# Varying an antibody against translation initiation factor 2 subunit alpha

The target is the S1 motif domain of translation initiation factor 2 subunit alpha from Thermoplasma acidophilum.

Target sequence (residues cited without a prefix): GDLVVVKITEVKNFGANGVLEEYPGVEGYIHISEVATGWVKHIRSYLREGQRVVCKVIGVNPERKVVDLSLK

Starting Fv (H: for heavy, L: for light, each numbered sequentially): VH: QVQLVESGGGVVRPGRSLRLSCAASGFTFDDYIDNWVRQAPGKGLEWVAYIIIKTGYKYYRDSVKGRFTISRDDSKNTLYLQMNSLRTEDTAVYYCARVTSVKRENGESVTIMNVWGLGTTVTVSS VL: DIVMTQSPLSLSVTPGEPASISCRSSQSLLESEGYSPLDWYLQKPGHSPQLLIYLGSDRLSGVPDRFSGSGSGTEYTLKISRVEAEDVGVYYCMQVQDNEFTFGQGTKLEIK

Backbone model:
Amino acid sequence: GDLVVVKITEVKNFGANGVLEEYPGVEGYIHISEVATGWVKHIRSYLREGQRVVCKVIGVNPERKVVDLSLK
Amino acid sequence: QVQLVESGGGVVRPGRSLRLSCAASGFTFDDYIDNWVRQAPGKGLEWVAYIIIKTGYKYYRDSVKGRFTISRDDSKNTLYLQMNSLRTEDTAVYYCARVTSVKRENGESVTIMNVWGLGTTVTVSS
Amino acid sequence: DIVMTQSPLSLSVTPGEPASISCRSSQSLLESEGYSPLDWYLQKPGHSPQLLIYLGSDRLSGVPDRFSGSGSGTEYTLKISRVEAEDVGVYYCMQVQDNEFTFGQGTKLEIK
């Protein structure tokens, strides 16, 4: 549930990767269903590489050092 | 490649219930949203409800909110619509429709509602 | 709610002639990079709907190039450059914005 600042590094078809600027070495992933409420037709309408966004942490994968993030 | 087949329609009196099912054959990682869309006799298309497959988030048109419940059984890849307190104005062909992805020529993916079932007929009459 | 209004509601066309169907939204639809969250469907007689155009102007694979979509803001148009017998049916625009999926009331296309 914590809020983190994420710099988007790659926008993919069904999600986006980013780095948690407050936690060096920790990466995050935002699935398309966590980008906005409802149907997201085109993820690049919401997120761009280089963009900084505030996300909620909704899950952690310790094996991959990846956190699951939400913009909702 | 995904095919959708609806079932569970029928003729019922007002105030009764029906449960519609939509079985999906085939699976892709990019299946995103399932919808119920209805069409009253001689009328246009009307969206009823959707569910986001990955999260289970649900949304309903106002006129069915509180009476209809959309749900999925992910293990059976089956979408449901529980319809309670049916009214004559709920009479329609009910389609299930799935949002998936398509790639544009530039390689970019977008999401579209491109998979539709054949529909199942619900008639609510005295 | 966003209301989608189509005109005309019925259209009778001589084969080989062009057709144009308009769709107006009660609110401006959000756009990004020249695309709109507006799709066009055809429902042929006795069949379920089929998608033709998405994001305002992109043709789905297999849709003939005589179909084109355009528009922005509150005004959108589907054009058929040369109508063929197989094009008969009811055409619907649909907007997709946040939690709201709304169809126009439909435009019936018939051959004269």

All complexes here are computer models, and all binding outcomes are predictions rather than measurements.

## Trial 1

Problem: H:Ile112 in CDR-H3 grazes Trp39 and Lys41. How does H:I112Y affect binding strength?

Solution: Predicted strength decreases, so the starting design remains the template, the best design so far. No reliable pose emerges; the ring may be too bulky here.

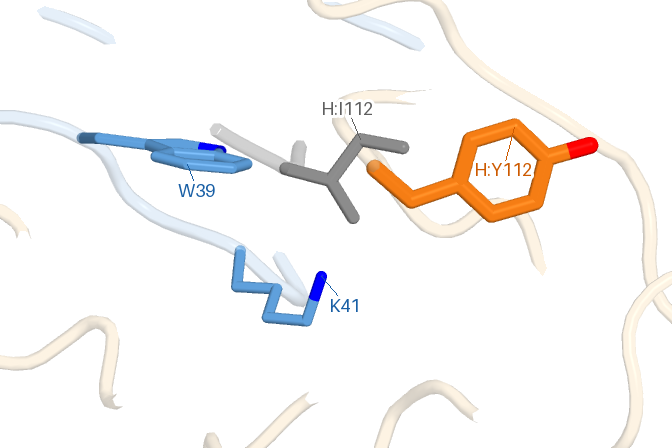
H:I112Y beside Trp39 and Lys41, with the old side chain gray, the new one orange and target residues blue. These views use one predicted model apiece and draw its polar contacts as dashes; the text goes by what most predictions agree on, which may be fewer bonds.

## Trial 2

Problem: L:Asp98 in CDR-L3 has no lasting target contact. Does L:D98Y bind less well than the template?

Solution: No, it is predicted to bind about as well, and the template stays. The tyrosine only brushes Thr37, Gly38 and Trp39, probably burying too little surface to matter.

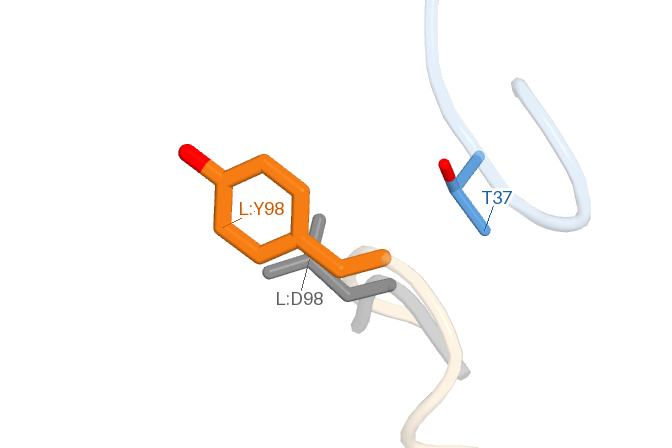
L:D98Y with target Thr37.

## Trial 3

Problem: L:Val96 in CDR-L3 rests against Trp39 and Lys41. Is L:V96N an improvement?

Solution: No, it is a predicted regression and is dropped. The pose is uncertain, but a polar amide plausibly suits the tryptophan ring and lysine's hydrocarbon stem less well than valine does.

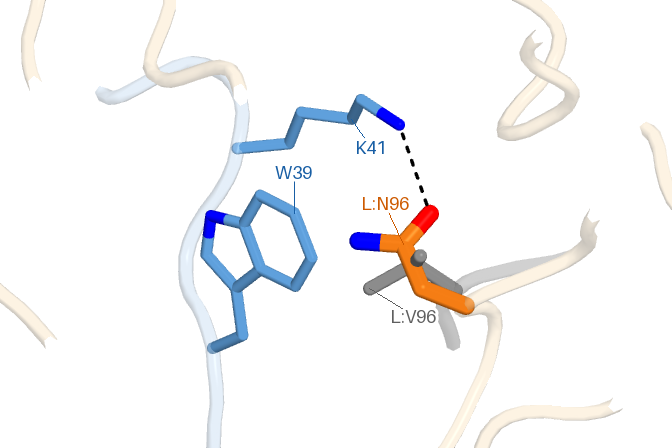
L:V96N with target Trp39 and Lys41.

## Trial 4

Problem: H:Thr111 in CDR-H3 hydrogen-bonds with Trp39, Val40 and Lys41, while L:Val96 contacts Trp39 and Lys41. Does H:T111E/L:V96L strengthen, weaken or preserve binding?

Solution: It roughly preserves predicted binding, but in a different pose. H:Glu111 forms a salt bridge with Lys12 and hydrogen-bonds to the Asn13 and Phe14 backbone, while L:Leu96 meets Phe14. These contacts may offset those lost. The template stays.

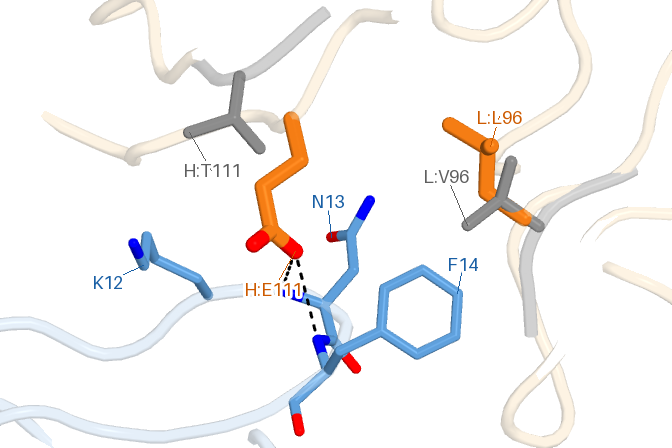
H:T111E/L:V96L with target Lys12, Asn13 and Phe14, the old binder overlaid on the new pose.

## Trial 5

Problem: H:Thr111 lies against Trp39 and hydrogen-bonds along the Trp39–Lys41 stretch. What is the impact of H:T111L?

Solution: Predicted binding falls sharply, with no dependable pose, and the change is discarded. Leucine is larger and lacks threonine's hydroxyl, so it probably disrupts the close polar pairing with this loop.

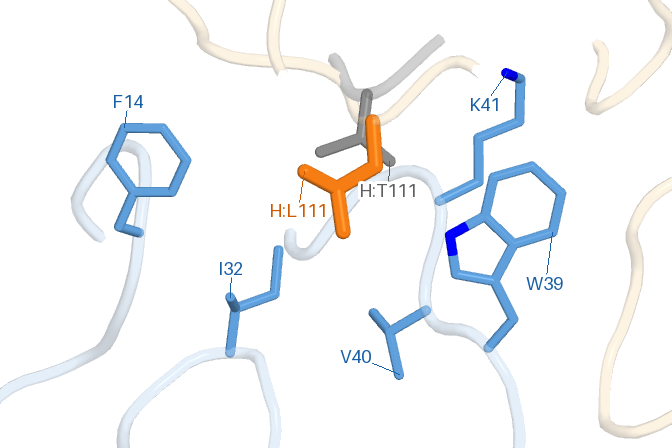
H:T111L with target Phe14, Ile32 and Trp39–Lys41.

## Trial 6

Problem: In CDR-H3, H:Val99 touches Trp39, H:Ser109 hydrogen-bonds to Asn13, and H:Thr111 holds Trp39–Lys41. Does H:V99M/H:S109N/H:T111I bind less well than the template?

Solution: Yes, far less well in the prediction, and it is set aside. No convincing pose is found. Losing the threonine hydroxyl is again a suspect, although the other changes may contribute.

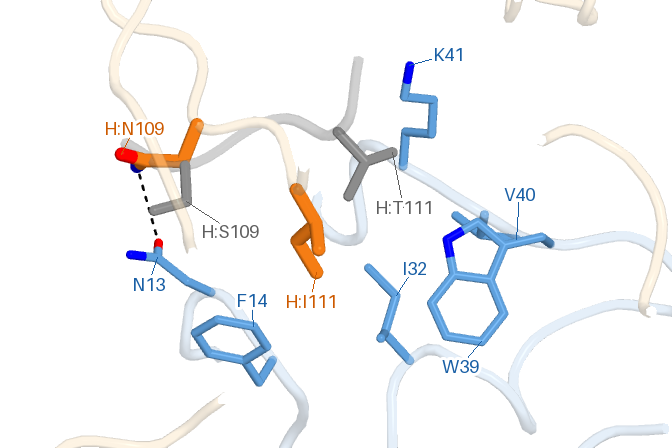
H:S109N/H:T111I with target Asn13, Phe14, Ile32 and Trp39–Lys41.

## Trial 7

Problem: H:Ser109 touches Asn13 and hydrogen-bonds to it. Does H:S109Y improve binding?

Solution: Yes, this predicted improvement becomes the template. Tyrosine gives up that hydrogen bond but lies against both Lys12 and Asn13. Elsewhere, H:Tyr32 reaches Phe14, H:Ile52 meets Gly38 and H:Ser101 bonds to the Asn13 backbone, while the H:Thr111 backbone loses a bond to Lys41. The broad ring probably covers this patch better than serine can.

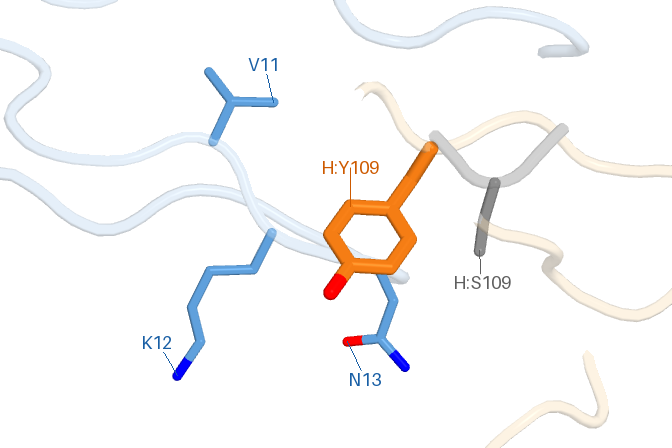
H:S109Y with target Val11, Lys12 and Asn13.

## Trial 8

Problem: H:Asp30 in CDR-H1 hydrogen-bonds to Asn13 and touches Phe14, H:Tyr109 covers Lys12 and Asn13, and H:Val110 meets His42. Does H:D30N/H:Y109S/H:V110W strengthen, weaken or preserve binding?

Solution: It weakens binding, by this computed estimate, so the template stands. H:Trp110 spans Lys41 and His42, but H:Asn30 keeps only Phe14 and H:Ser109 only Asn13. Hydrogen bonds from H:Ser101 to Asn13 and L:Ser32 to Ser45 also disappear. Removing the tyrosine likely explains part of the decline.

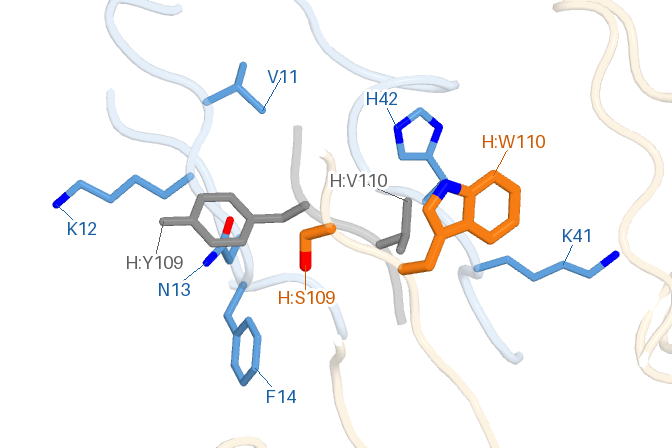
H:Y109S/H:V110W with target Val11–Phe14, Lys41 and His42.

## Trial 9

Problem: H:Asp31 in CDR-H1 makes no consistent contact, and L:Phe101 in CDR-L3 leans on Trp39. What does H:D31A/L:F101L do to binding strength?

Solution: Predicted strength increases, and both changes enter the template. H:Ala31 skims Phe14, while L:Leu101 still meets Trp39. The contacts change too little to explain the gain or assign credit.

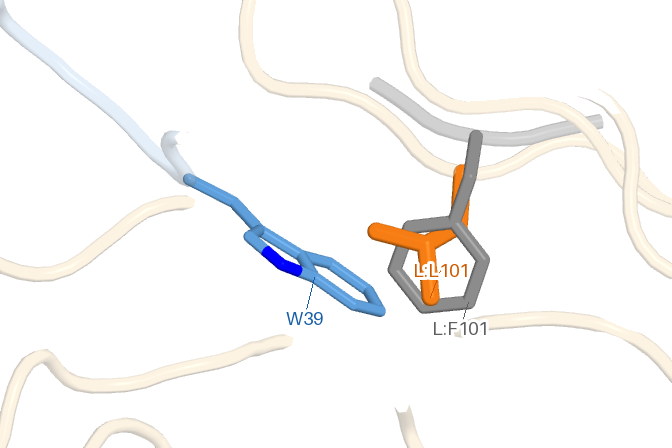
L:F101L with target Trp39.

## Trial 10

Problem: L:Asn99 in CDR-L3 lightly touches Thr37 and Gly38. Does L:N99S bind less well than the template?

Solution: No, predicted binding is about equal, and the template is unchanged. Serine makes the same glancing contacts, suggesting that this position contributes little.

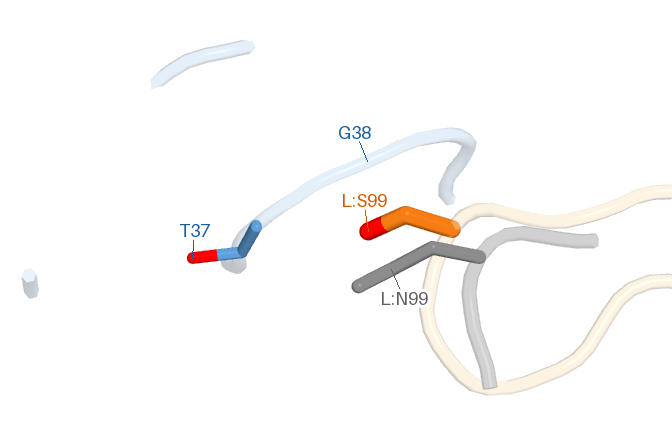
L:N99S with target Thr37 and Gly38.

## Trial 11

Problem: H:Asp30 contacts Phe14, and H:Tyr109 lies across Lys12 and Asn13. Is H:D30R/H:Y109T an improvement?

Solution: No, it is a predicted regression and is not kept. H:Arg30 retains Phe14. H:Thr109 hydrogen-bonds to Asn13 but gives up Lys12, and H:Thr111 loses a contact with Phe14. Ring coverage again seems more useful than a small polar group, though the charge reversal may also matter.

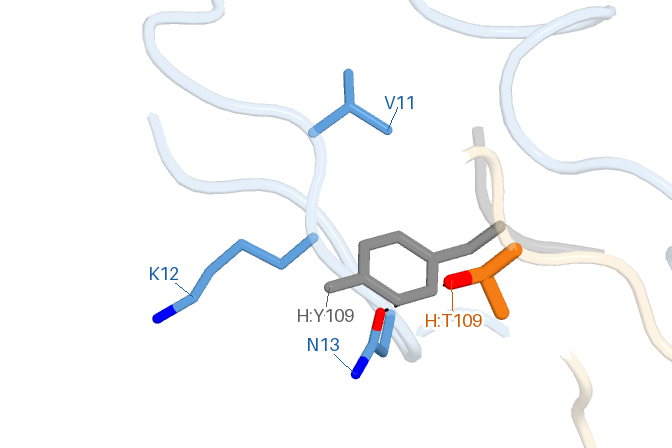
H:Y109T with target Val11, Lys12 and Asn13.

## Trial 12

Problem: H:Tyr59 in CDR-H2 sits against Gly38 and hydrogen-bonds to its backbone, while H:Ser101 in CDR-H3 touches Phe14. Does H:Y59L/H:S101T strengthen, weaken or preserve binding?

Solution: It weakens modelled binding, and neither change is retained. H:Thr101 contacts Asn13 and Phe14, but H:Leu59 loses steady contact with the target. Leucine lacks tyrosine's reach and hydroxyl, a plausible cause that this pair cannot isolate.

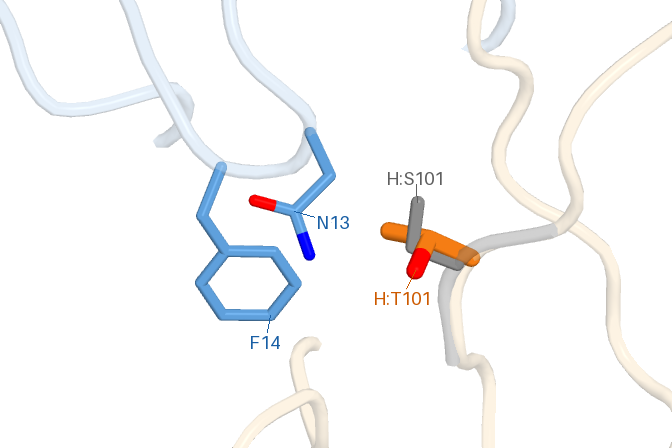
H:S101T with target Asn13 and Phe14.

## Trial 13

Problem: H:Tyr32 in CDR-H1 nestles among Phe14, Ile32, Ser33 and Trp39, hydrogen-bonding to the Gly38 and Val40 backbone. H:Ile112 grazes Trp39. How does H:Y32W/H:I112M affect binding strength?

Solution: Predicted strength drops steeply, so the template holds. H:Trp32 contacts Phe14, His31 and Ile32 but loses Trp39 and the backbone bonds, while H:Met112 still only grazes Trp39. The larger ring probably cannot reproduce tyrosine's fit, although methionine may share the blame.

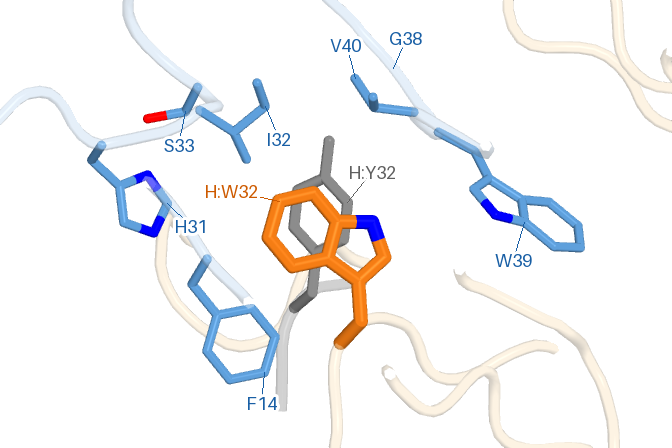
H:Y32W with target Phe14, His31–Ser33 and Gly38–Val40.

## Trial 14

Problem: H:Ile112 brushes Trp39, L:Pro37 in CDR-L1 brushes Lys41, and L:Leu101 rests on Trp39. Does H:I112V/L:P37L/L:L101V bind less well than the template?

Solution: No, it is predicted to bind better and becomes the template. L:Leu37 presses against Lys41, L:Val101 keeps Trp39, and H:Val112 lightly touches both. L:Glu31 and L:Glu33 gain contacts with helical Ser45, and the H:Thr111 backbone regains its bond to Lys41, though H:Val110 leaves His42 and L:Val96 leaves Lys41. A closer CDR-L1 fit may be responsible, but no change is tested alone.

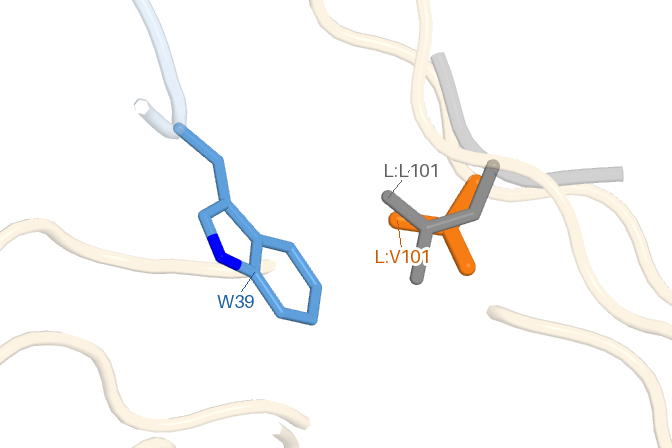
L:L101V with target Trp39.

## Trial 15

Problem: In CDR-H1, H:Ala31 skims Phe14, H:Tyr32 bonds to the Gly38 and Val40 backbone, and H:Ile33 contacts Trp39. Does H:A31L/H:Y32W/H:I33Y improve binding?

Solution: No, it is a large predicted regression and is discarded. H:Leu31 has no stable contact, and H:Trp32 again loses Trp39 and the backbone bonds. H:Tyr33 keeps Trp39 and bonds to the Val40 backbone, apparently without compensating. The resemblance to trial 13 casts suspicion on H:Y32W.

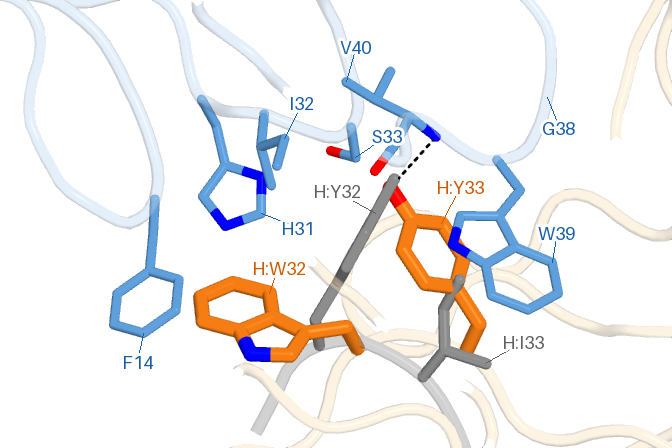
H:Y32W/H:I33Y with target Phe14, His31–Ser33 and Gly38–Val40.

## Trial 16

Problem: H:Asp30 touches Phe14, and L:Asp39 in CDR-L1 forms a salt bridge with Lys41. Does H:D30N/L:D39W strengthen, weaken or preserve binding?

Solution: It greatly weakens predicted binding, leaves the pose unresolved and is dropped. Replacing the lysine's charge partner with a bulky ring seems the likelier cause, although H:D30N also appears in the weaker variant of trial 8.

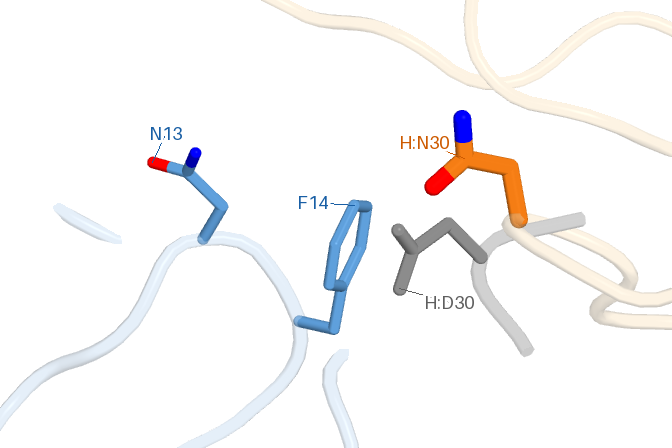
H:D30N with target Asn13 and Phe14.

## What the predictions favor

The best design comes from trial 14 and is predicted to bind far better than the start. It carries H:D31A/H:S109Y/H:I112V/L:P37L/L:F101V.

Final sequence: VH: QVQLVESGGGVVRPGRSLRLSCAASGFTFDAYIDNWVRQAPGKGLEWVAYIIIKTGYKYYRDSVKGRFTISRDDSKNTLYLQMNSLRTEDTAVYYCARVTSVKRENGEYVTVMNVWGLGTTVTVSS VL: DIVMTQSPLSLSVTPGEPASISCRSSQSLLESEGYSLLDWYLQKPGHSPQLLIYLGSDRLSGVPDRFSGSGSGTEYTLKISRVEAEDVGVYYCMQVQDNEVTFGQGTKLEIK

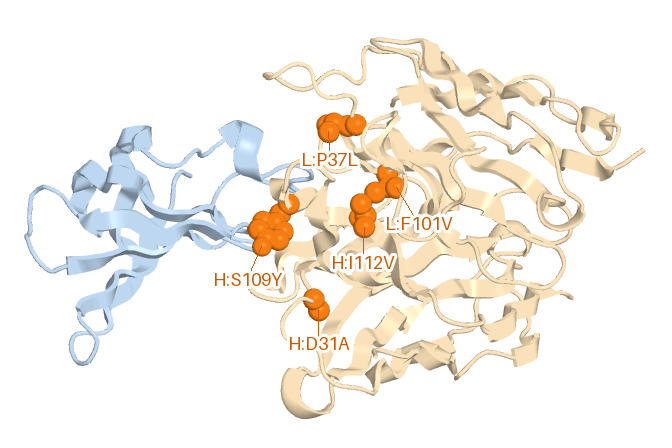
The final complex, with the target pale blue, the binder pale orange and side chains that differ from the start as orange spheres.

The predictions favor a hydrophobic surround for target Trp39, supplied by H:Ile33, H:Tyr50, H:Val99, H:Met113, L:Val96 and L:Val101. The backbone of that target loop suits hydroxyl-bearing partners at H:Tyr32, H:Tyr59 and H:Thr111. Lys41 pairs with acidic L:Asp39 and aliphatic L:Leu37, while Lys12 and Asn13 suit the ring of H:Tyr109, the only gain traced to a single change.

They disfavor leucine at H:111, tyrosine at H:112 and a polar amide at L:96. Combined changes also argue, less directly, against putting tryptophan at H:32 or L:39, or giving up H:Tyr59.